# Antibody Fv variants against a bacterial Trm112 family protein

The target was a bacterial Trm112 family protein: MVDAELLEILVCPEDKTPVTLASAETLAALNARIAAGDVKTRGGAAVAEPVTEGLVRADGKYLYPVREDIPVMLIDEAIPVG

Starting Fv (chains numbered sequentially and prefixed H: and L:, with target residues unprefixed): VH: QVQLQESGPGLVKPSETLSLTCTVSGFLSDYNFEHWVRQAPGKGLEWLGVIDVIGYARYNTPFTSRLTISVDTSKNQFSLKLSSVTAADTAVYYCARDHGSLLAHWGQGTLVTVSS VL: EIVLTQSPDFQSVTPKEKVTITCRASQSVRKFVHWYQQKPDQSPKLLIKHISTLLSGIPSRFSGSGSGTDFTLTINSLEAEDAATYYCQQTYDSLWTFGQGTKLEIK

Computed backbone of the complex, before any changes:
Amino acid sequence: MVDAELLEILVCPEDKTPVTLASAETLAALNARIAAGDVKTRGGAAVAEPVTEGLVRADGKYLYPVREDIPVMLIDEAIPVG
Amino acid sequence: QVQLQESGPGLVKPSETLSLTCTVSGFLSDYNFEHWVRQAPGKGLEWLGVIDVIGYARYNTPFTSRLTISVDTSKNQFSLKLSSVTAADTAVYYCARDHGSLLAHWGQGTLVTVSS
Amino acid sequence: EIVLTQSPDFQSVTPKEKVTITCRASQSVRKFVHWYQQKPDQSPKLLIKHISTLLSGIPSRFSGSGSGTDFTLTINSLEAEDAATYYCQQTYDSLWTFGQGTKLEIK
Repeated sequence: MVDAELLEILVCPEDKTPVTLASAETLAALNARIAAGDVKTRGGAAVAEPVTEGLVRADGKYLYPVREDIPVMLIDEAIPVG
Repeated sequence: QVQLQESGPGLVKPSETLSLTCTVSGFLSDYNFEHWVRQAPGKGLEWLGVIDVIGYARYNTPFTSRLTISVDTSKNQFSLKLSSVTAADTAVYYCARDHGSLLAHWGQGTLVTVSS
Repeated sequence: EIVLTQSPDFQSVTPKEKVTITCRASQSVRKFVHWYQQKPDQSPKLLIKHISTLLSGIPSRFSGSGSGTDFTLTINSLEAEDAATYYCQQTYDSLWTFGQGTKLEIK
């Protein structure tokens, strides 16, 4: 899990707005789309594996995946969710 | 219903910039990506690049130095500019909309001829 | 770059025959392969997504199969209206590519 103190200071690398943990509902909807093969990152690569933890930008539009407790804060890896 | 329509000059002189606009009817959403694909006469499909609604673009490798794709969301328009054209850039140019990895919606295409 | 190589480039076919078109990727593209039909002077039309899923309105004589690097489009009883050029496409990596195309003509 991402450390709570880290979450308080993390921002979207594109617009510098805060990020928050994705809800279980958001992850379930995303993972249904991933299973259907209908998801790609902003960098254009297909998302082939489920996302178990993610950080959502303040406007709700993009998710940054968390892998092995490490947030992937890269614009190319962001996943449209909103 | 989403409809796409390419527009622009059908004839471009060598060394000049080819400029096309794709007008999209209907609402642009955060999940949408707009692509440009071309087809030289008698040849196959060639993917040129893609842009999201915020303006983050990616280009096919041979075009990275000559191609710019842009978006004007206030006009529901996506634009392609290809600089320093030669006869090899003569093709039908399509815009197409992506719904999650699928090019299910295509414009009708517009032929651009590069000739003196 | 992931190269898709189709076979054959061209095939002259008799109505009602079974037609098979292959697409081979230079590396694994998992399930992210799609098939398009293009008739003369028309835009491409998406037929099959993710190897084998037919889009709505596509006749059941079309089918897709394969995995990883090797993919097949099959037309199980060819009709005259199926004369077209067929393209495979991969969307696995960020640089999308099409196969070179397979043109089917009616004898």

All structures and binding outcomes here were computed, with no experiment behind them.

## 1. L:Thr91→Arg

L:Thr91, in CDR-L3, only grazed target Ala46. If tested, the arginine variant would be expected to come out far behind the parent sequence. It yielded no reliable model of the complex, possibly because this spot could not accommodate a bulky, charged group.

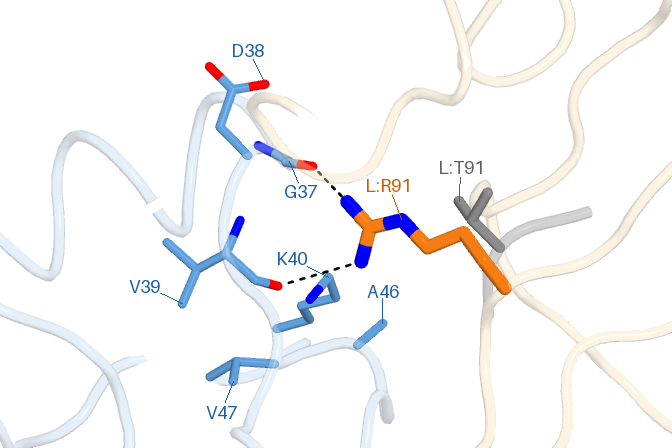
L:Thr91→Arg near Gly37 to Lys40 and Ala46, with the old side chain gray, the new one orange and target residues blue. Dashes in these pictures mark polar contacts in a single prediction; only those that persist from model to model count as bonds in the text.

## 2. L:Thr91→Met

The same threonine beside Ala46 became methionine. Predicted affinity was similar to that of the parent sequence, which stayed unchanged. Methionine just brushed Gly44 and Ala46, suggesting that a flexible, neutral chain fitted but added little.

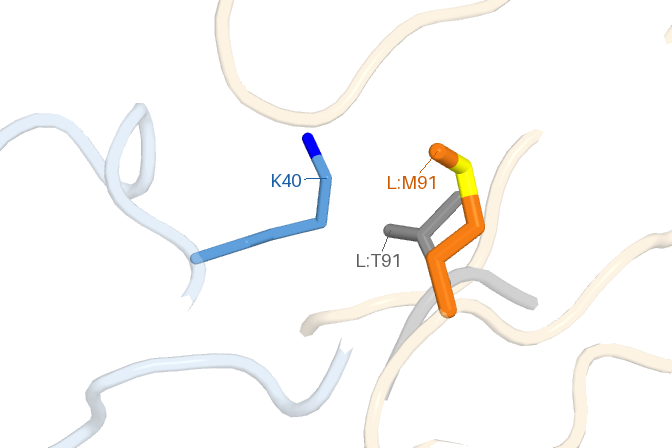
L:Thr91→Met with target Lys40.

## 3. H:Phe33→Leu

H:Phe33, in CDR-H1, rested against Lys40 and Pro80. Leucine, it would seem, left predicted affinity far lower. No dependable binding mode emerged. Hydrophobicity alone may not have replaced a flat ring, which suits both proline and the aliphatic stem of lysine.

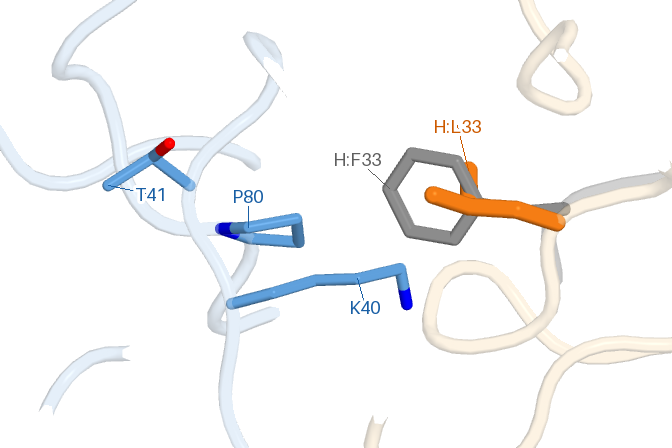
H:Phe33→Leu with target Lys40, Thr41 and Pro80.

## 4. H:Arg58→Leu

H:Arg58, in CDR-H2, formed a salt bridge with Asp76 and lay against Gly43, hydrogen bonding to its backbone. Carrying leucine, the Fv was predicted to bind far worse than the parent sequence. It could not be placed with confidence, plausibly because leucine offered the acidic Asp76 no partner.

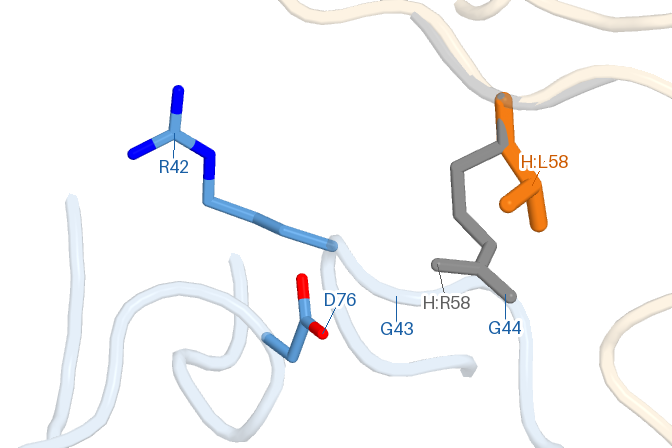
H:Arg58→Leu laid onto the parent's pose, with target Gly43 and Asp76.

## 5. H:Tyr31→Leu

H:Tyr31, in CDR-H1, contacted Arg33, Pro80, Val81 and Gly82 and hydrogen bonded to the Val81 backbone. Predicted binding improved with leucine, and this variant became the parent sequence. Leucine kept only the packing against Pro80 and Val81. The reduced contact did not explain the gain, though a smaller aliphatic group may have suited this nonpolar patch better.

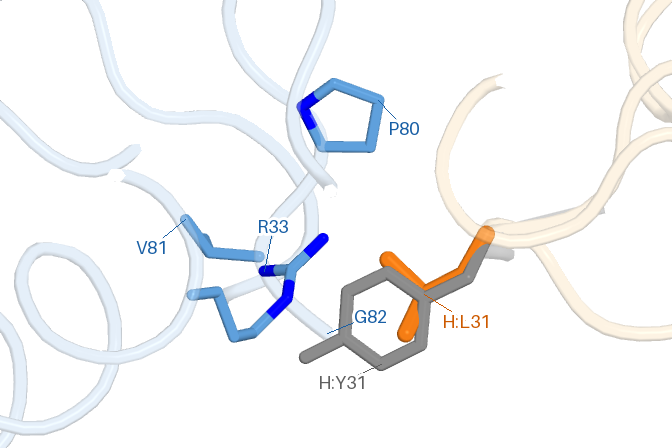
H:Tyr31→Leu with target Arg33, Pro80, Val81 and Gly82.

## 6. L:Ser94→Gln

L:Ser94, in CDR-L3, sat against Gly44 and Ala45. In a test, the glutamine variant would be expected to trail the parent sequence. Glutamine touched Gly43 and Ala45, and its extra length may have been awkward so close to the loop's backbone.

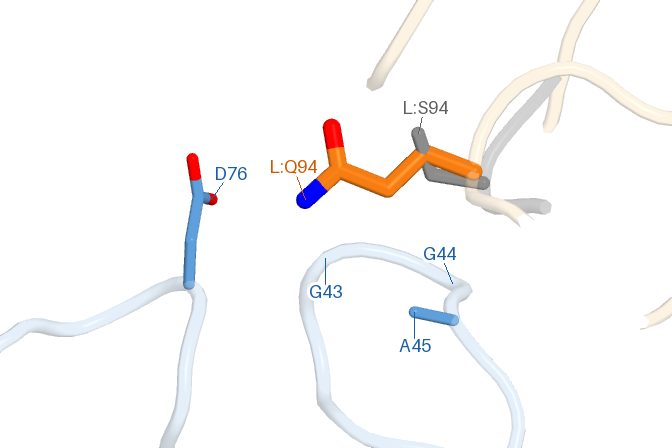
L:Ser94→Gln with target Gly43, Gly44 and Ala45.

## 7. H:Ser101→Arg and L:Phe32→Tyr

H:Ser101, in CDR-H3, skimmed the loop from Gly37 to Lys40, while L:Phe32, in CDR-L1, packed against Gly37, Ala46 and Ala48. With both substitutions, computed affinity was far lower than for the parent sequence. No trustworthy complex was obtained. Arginine near Lys40 could have caused crowding or repulsion, but the added tyrosine hydroxyl could also have been responsible.

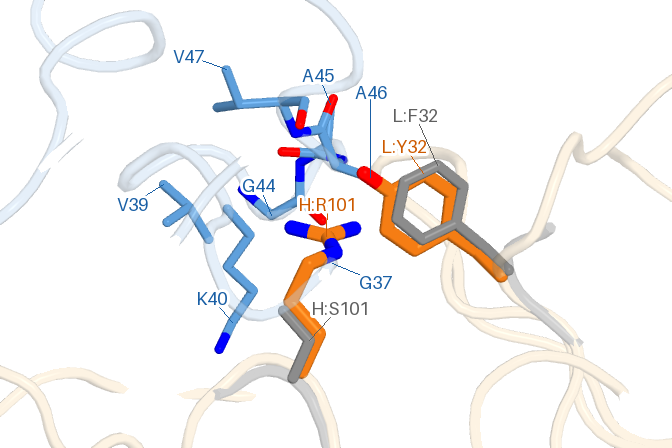
H:Ser101→Arg and L:Phe32→Tyr laid onto the parent's pose, with target Gly37, Val39, Lys40 and Ala46.

## 8. H:Phe33→Val

In the current parent sequence, H:Phe33 contacted Lys40, Arg42 and Pro80. Valine appeared to leave predicted affinity much lower. As with leucine, the bound arrangement was uncertain, which strengthened the inference that this site needed the ring's size or aromatic face.

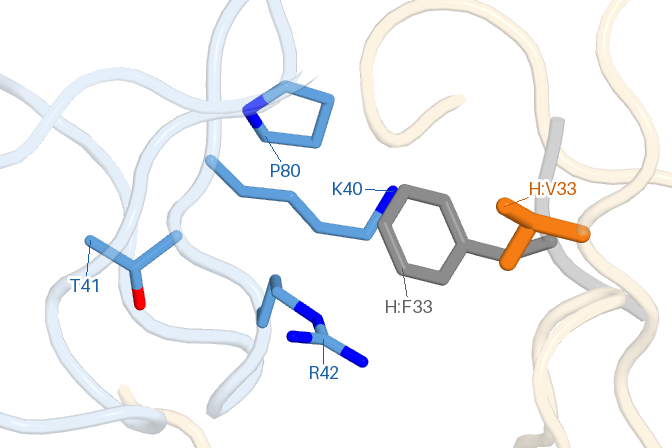
H:Phe33→Val laid onto the parent's pose, with target Lys40, Arg42 and Pro80.

## 9. H:Arg58→Lys

H:Arg58 still paired with Asp76 and both touched and hydrogen bonded to Gly43. Carrying lysine, the Fv was predicted to bind better than the parent sequence, and the substitution was kept. Lysine retained the salt bridge and the Gly43 packing without the hydrogen bond, and H:Asp30 gained contact with Tyr62. Alongside the leucine result, this suggested that positive charge was what mattered here.

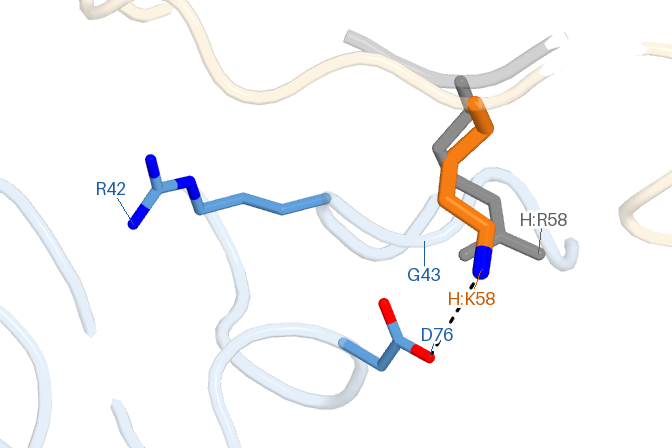
H:Arg58→Lys with target Arg42, Gly43 and Asp76.

## 10. H:Asp30→Ser

H:Asp30, in CDR-H1, lay against Lys61 and Tyr62 and formed a salt bridge with Lys61. Modelled binding improved with serine, which was carried forward. Serine stayed against both residues and traded the salt bridge for a hydrogen bond to the Gly82 backbone. Salt bridges often barely repay the cost of shedding water, so a small neutral donor may have been the better bargain.

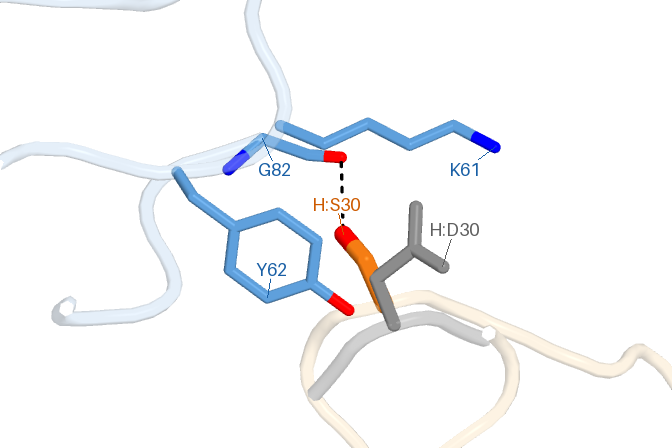
H:Asp30→Ser with target Lys61, Tyr62 and Gly82.

## 11. H:Ser101→Thr and L:Thr91→Gly

By now H:Ser101 had no consistent target contact, and L:Thr91 only grazed Ala46. If tested, the double variant would be expected to come out ahead, and it became the parent sequence.

H:Thr101 packed against Ala46, while L:Gly91 lightly touched Gly44 and Ala46. H:His99 gained packing and a hydrogen bond with Asp38, whereas hydrogen bonds from H:His35 to Lys40 and from L:His50 to the Ala36 backbone disappeared. Glycine may have made room for the new threonine, but neither substitution was tried alone.

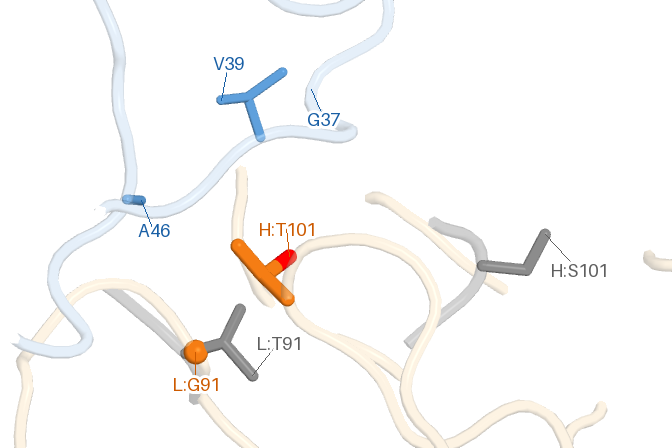
H:Ser101→Thr and L:Thr91→Gly, with the parent laid onto the new pose near target Gly37, Val39 and Ala46.

## 12. H:Gly100→Gln

H:Gly100, in CDR-H3, made only glancing contact with Asp38, Val39 and Lys40. The glutamine variant's predicted affinity was far below that of the parent sequence. It packed against Asp38 and Val39 and made backbone hydrogen bonds with Lys40, but H:Thr101 lost its contact with Ala46, as did L:Trp96 with Lys40. The added bulk probably unsettled its neighbours.

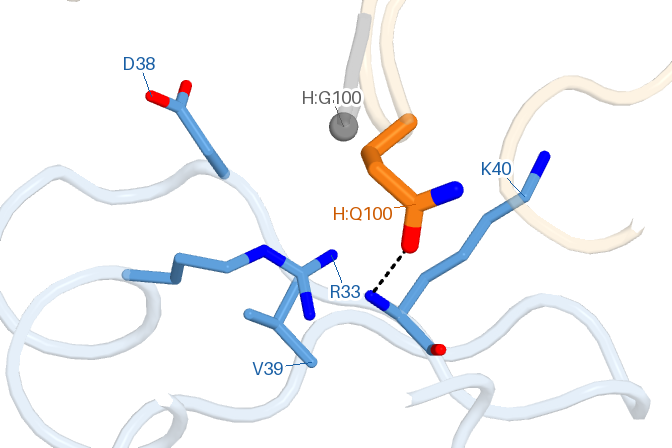
H:Gly100→Gln with target Asp38, Val39 and Lys40.

## 13. L:Ser94→Arg

L:Ser94 now rested on Gly44 alone. It would seem that arginine left computed affinity lower. It also touched only Gly44, so, much as with glutamine, a long, flexible chain apparently found nothing useful to pair with.

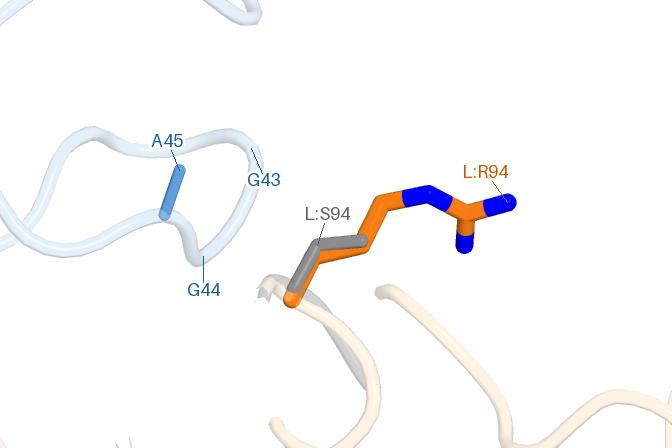
L:Ser94→Arg with target Gly43, Gly44 and Ala45.

## 14. H:Asp52→Leu and L:Ser94→Asp

H:Asp52, in CDR-H2, formed a salt bridge with Arg42, and L:Ser94 touched Gly44. Carrying both substitutions, the Fv was predicted to bind far worse than the parent sequence.

H:Leu52 lay against Arg42 and Gly43, and L:Asp94 stayed on Gly44. H:Phe33 lost its packing with Lys40 and Pro80, as did H:Tyr56 with Asp76. New contacts from H:Thr101 to Gly37 and Lys40, and from L:Gly91 to Lys40, evidently did not compensate. The missing salt bridge was a plausible cause, although L:Asp94 may have contributed.

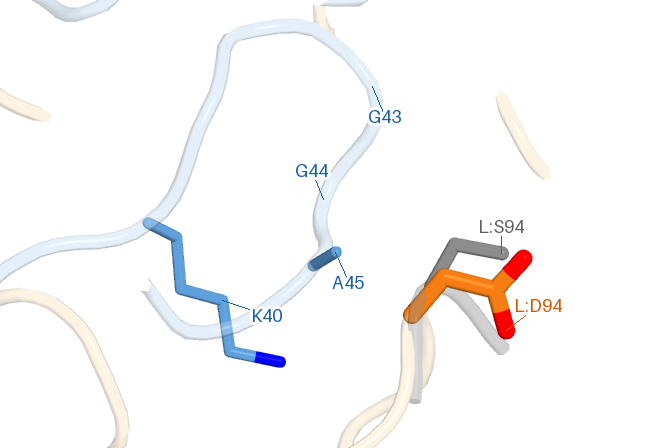
L:Ser94→Asp with target Lys40, Gly43, Gly44 and Ala45.

## 15. H:Gly100→Lys and L:Phe32→His

H:Gly100 skimmed Asp38 to Lys40, and L:Phe32 covered Gly37, Ala46 and Ala48. Predicted binding worsened sharply with the pair.

H:Lys100 touched Asp38 without forming a salt bridge, and L:His32 kept Gly37 and Ala46 but not Ala48. H:His99 let go of Asp38, H:Thr101 shifted from Ala46 to Gly37 and Asp38, and H:His35 regained its hydrogen bond to Lys40. Crowding in CDR-H3, the smaller and more polar histidine ring, or both could have been responsible.

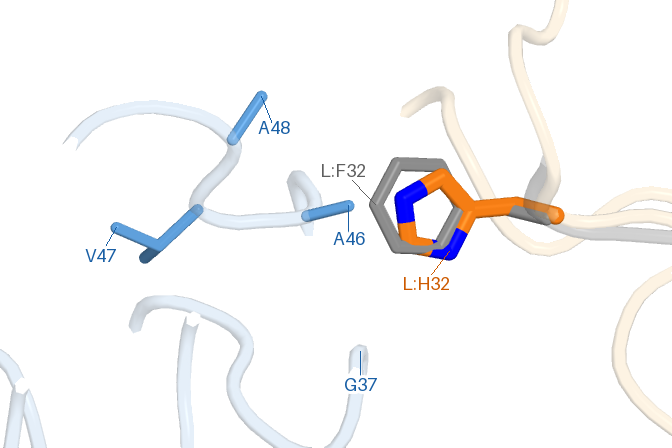
L:Phe32→His with target Gly37, Ala46, Val47 and Ala48.

## 16. H:Leu31→Ile

H:Leu31 packed against Pro80 and Val81. If tested, the isoleucine variant would be expected to fall behind the parent sequence. Isoleucine merely brushed Arg33, Lys40 and Pro80 to Gly82, although H:Gly100 gained a backbone hydrogen bond to Lys40. Branching closer to the backbone probably prevented the snug fit that leucine achieved.

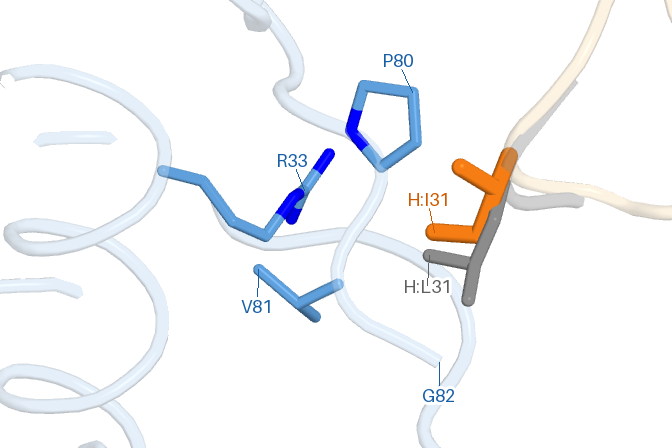
H:Leu31→Ile with target Arg33, Pro80, Val81 and Gly82.

## The best design and what the predictions favored

Variant 11 was the best overall, with predicted binding far better than the start. It carried H:Asp30→Ser, H:Tyr31→Leu, H:Arg58→Lys, H:Ser101→Thr and L:Thr91→Gly.

Final Fv: VH: QVQLQESGPGLVKPSETLSLTCTVSGFLSSLNFEHWVRQAPGKGLEWLGVIDVIGYAKYNTPFTSRLTISVDTSKNQFSLKLSSVTAADTAVYYCARDHGTLLAHWGQGTLVTVSS VL: EIVLTQSPDFQSVTPKEKVTITCRASQSVRKFVHWYQQKPDQSPKLLIKHISTLLSGIPSRFSGSGSGTDFTLTINSLEAEDAATYYCQQGYDSLWTFGQGTKLEIK

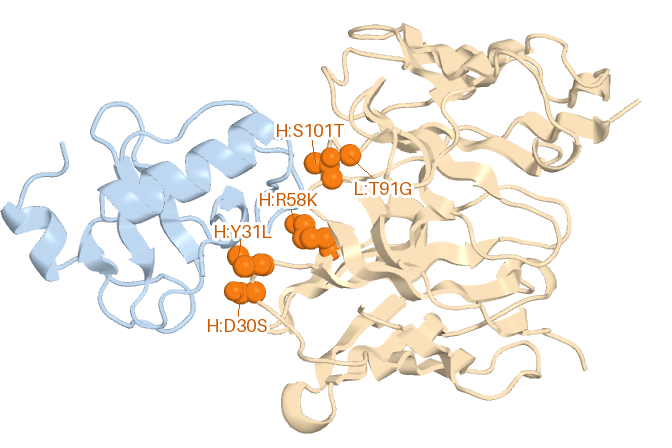
The final complex, with the target pale blue, the Fv pale orange and side chains that differ from the start as orange spheres.

The predictions favored an aromatic ring at H:33 against Lys40, Arg42 and Pro80, and a positive charge at H:58, preferably lysine, opposite Asp76. Near the target's C terminus, they preferred leucine at H:31 over tyrosine or isoleucine, and serine at H:30 over aspartate. Along the loop from Gly37 to Ala46, they favored small residues: H:Gly100, L:Ser94, and H:Thr101 together with L:Gly91.

An acid at H:52 for Arg42 and phenylalanine at L:32 also looked worth keeping, though each was changed only in double variants. Other modelled contacts were never varied, including the salt bridges from H:Asp98 to Lys40 and L:Arg30 to Glu49, H:Tyr56 against Arg42, Ile75 and Asp76, and L:Trp96 against Lys40.

The changes to avoid, by these predictions, were smaller aliphatic residues at H:33, loss of the charge at H:58, and long polar or charged side chains at H:100, L:91 or L:94, even where they made new contacts of their own.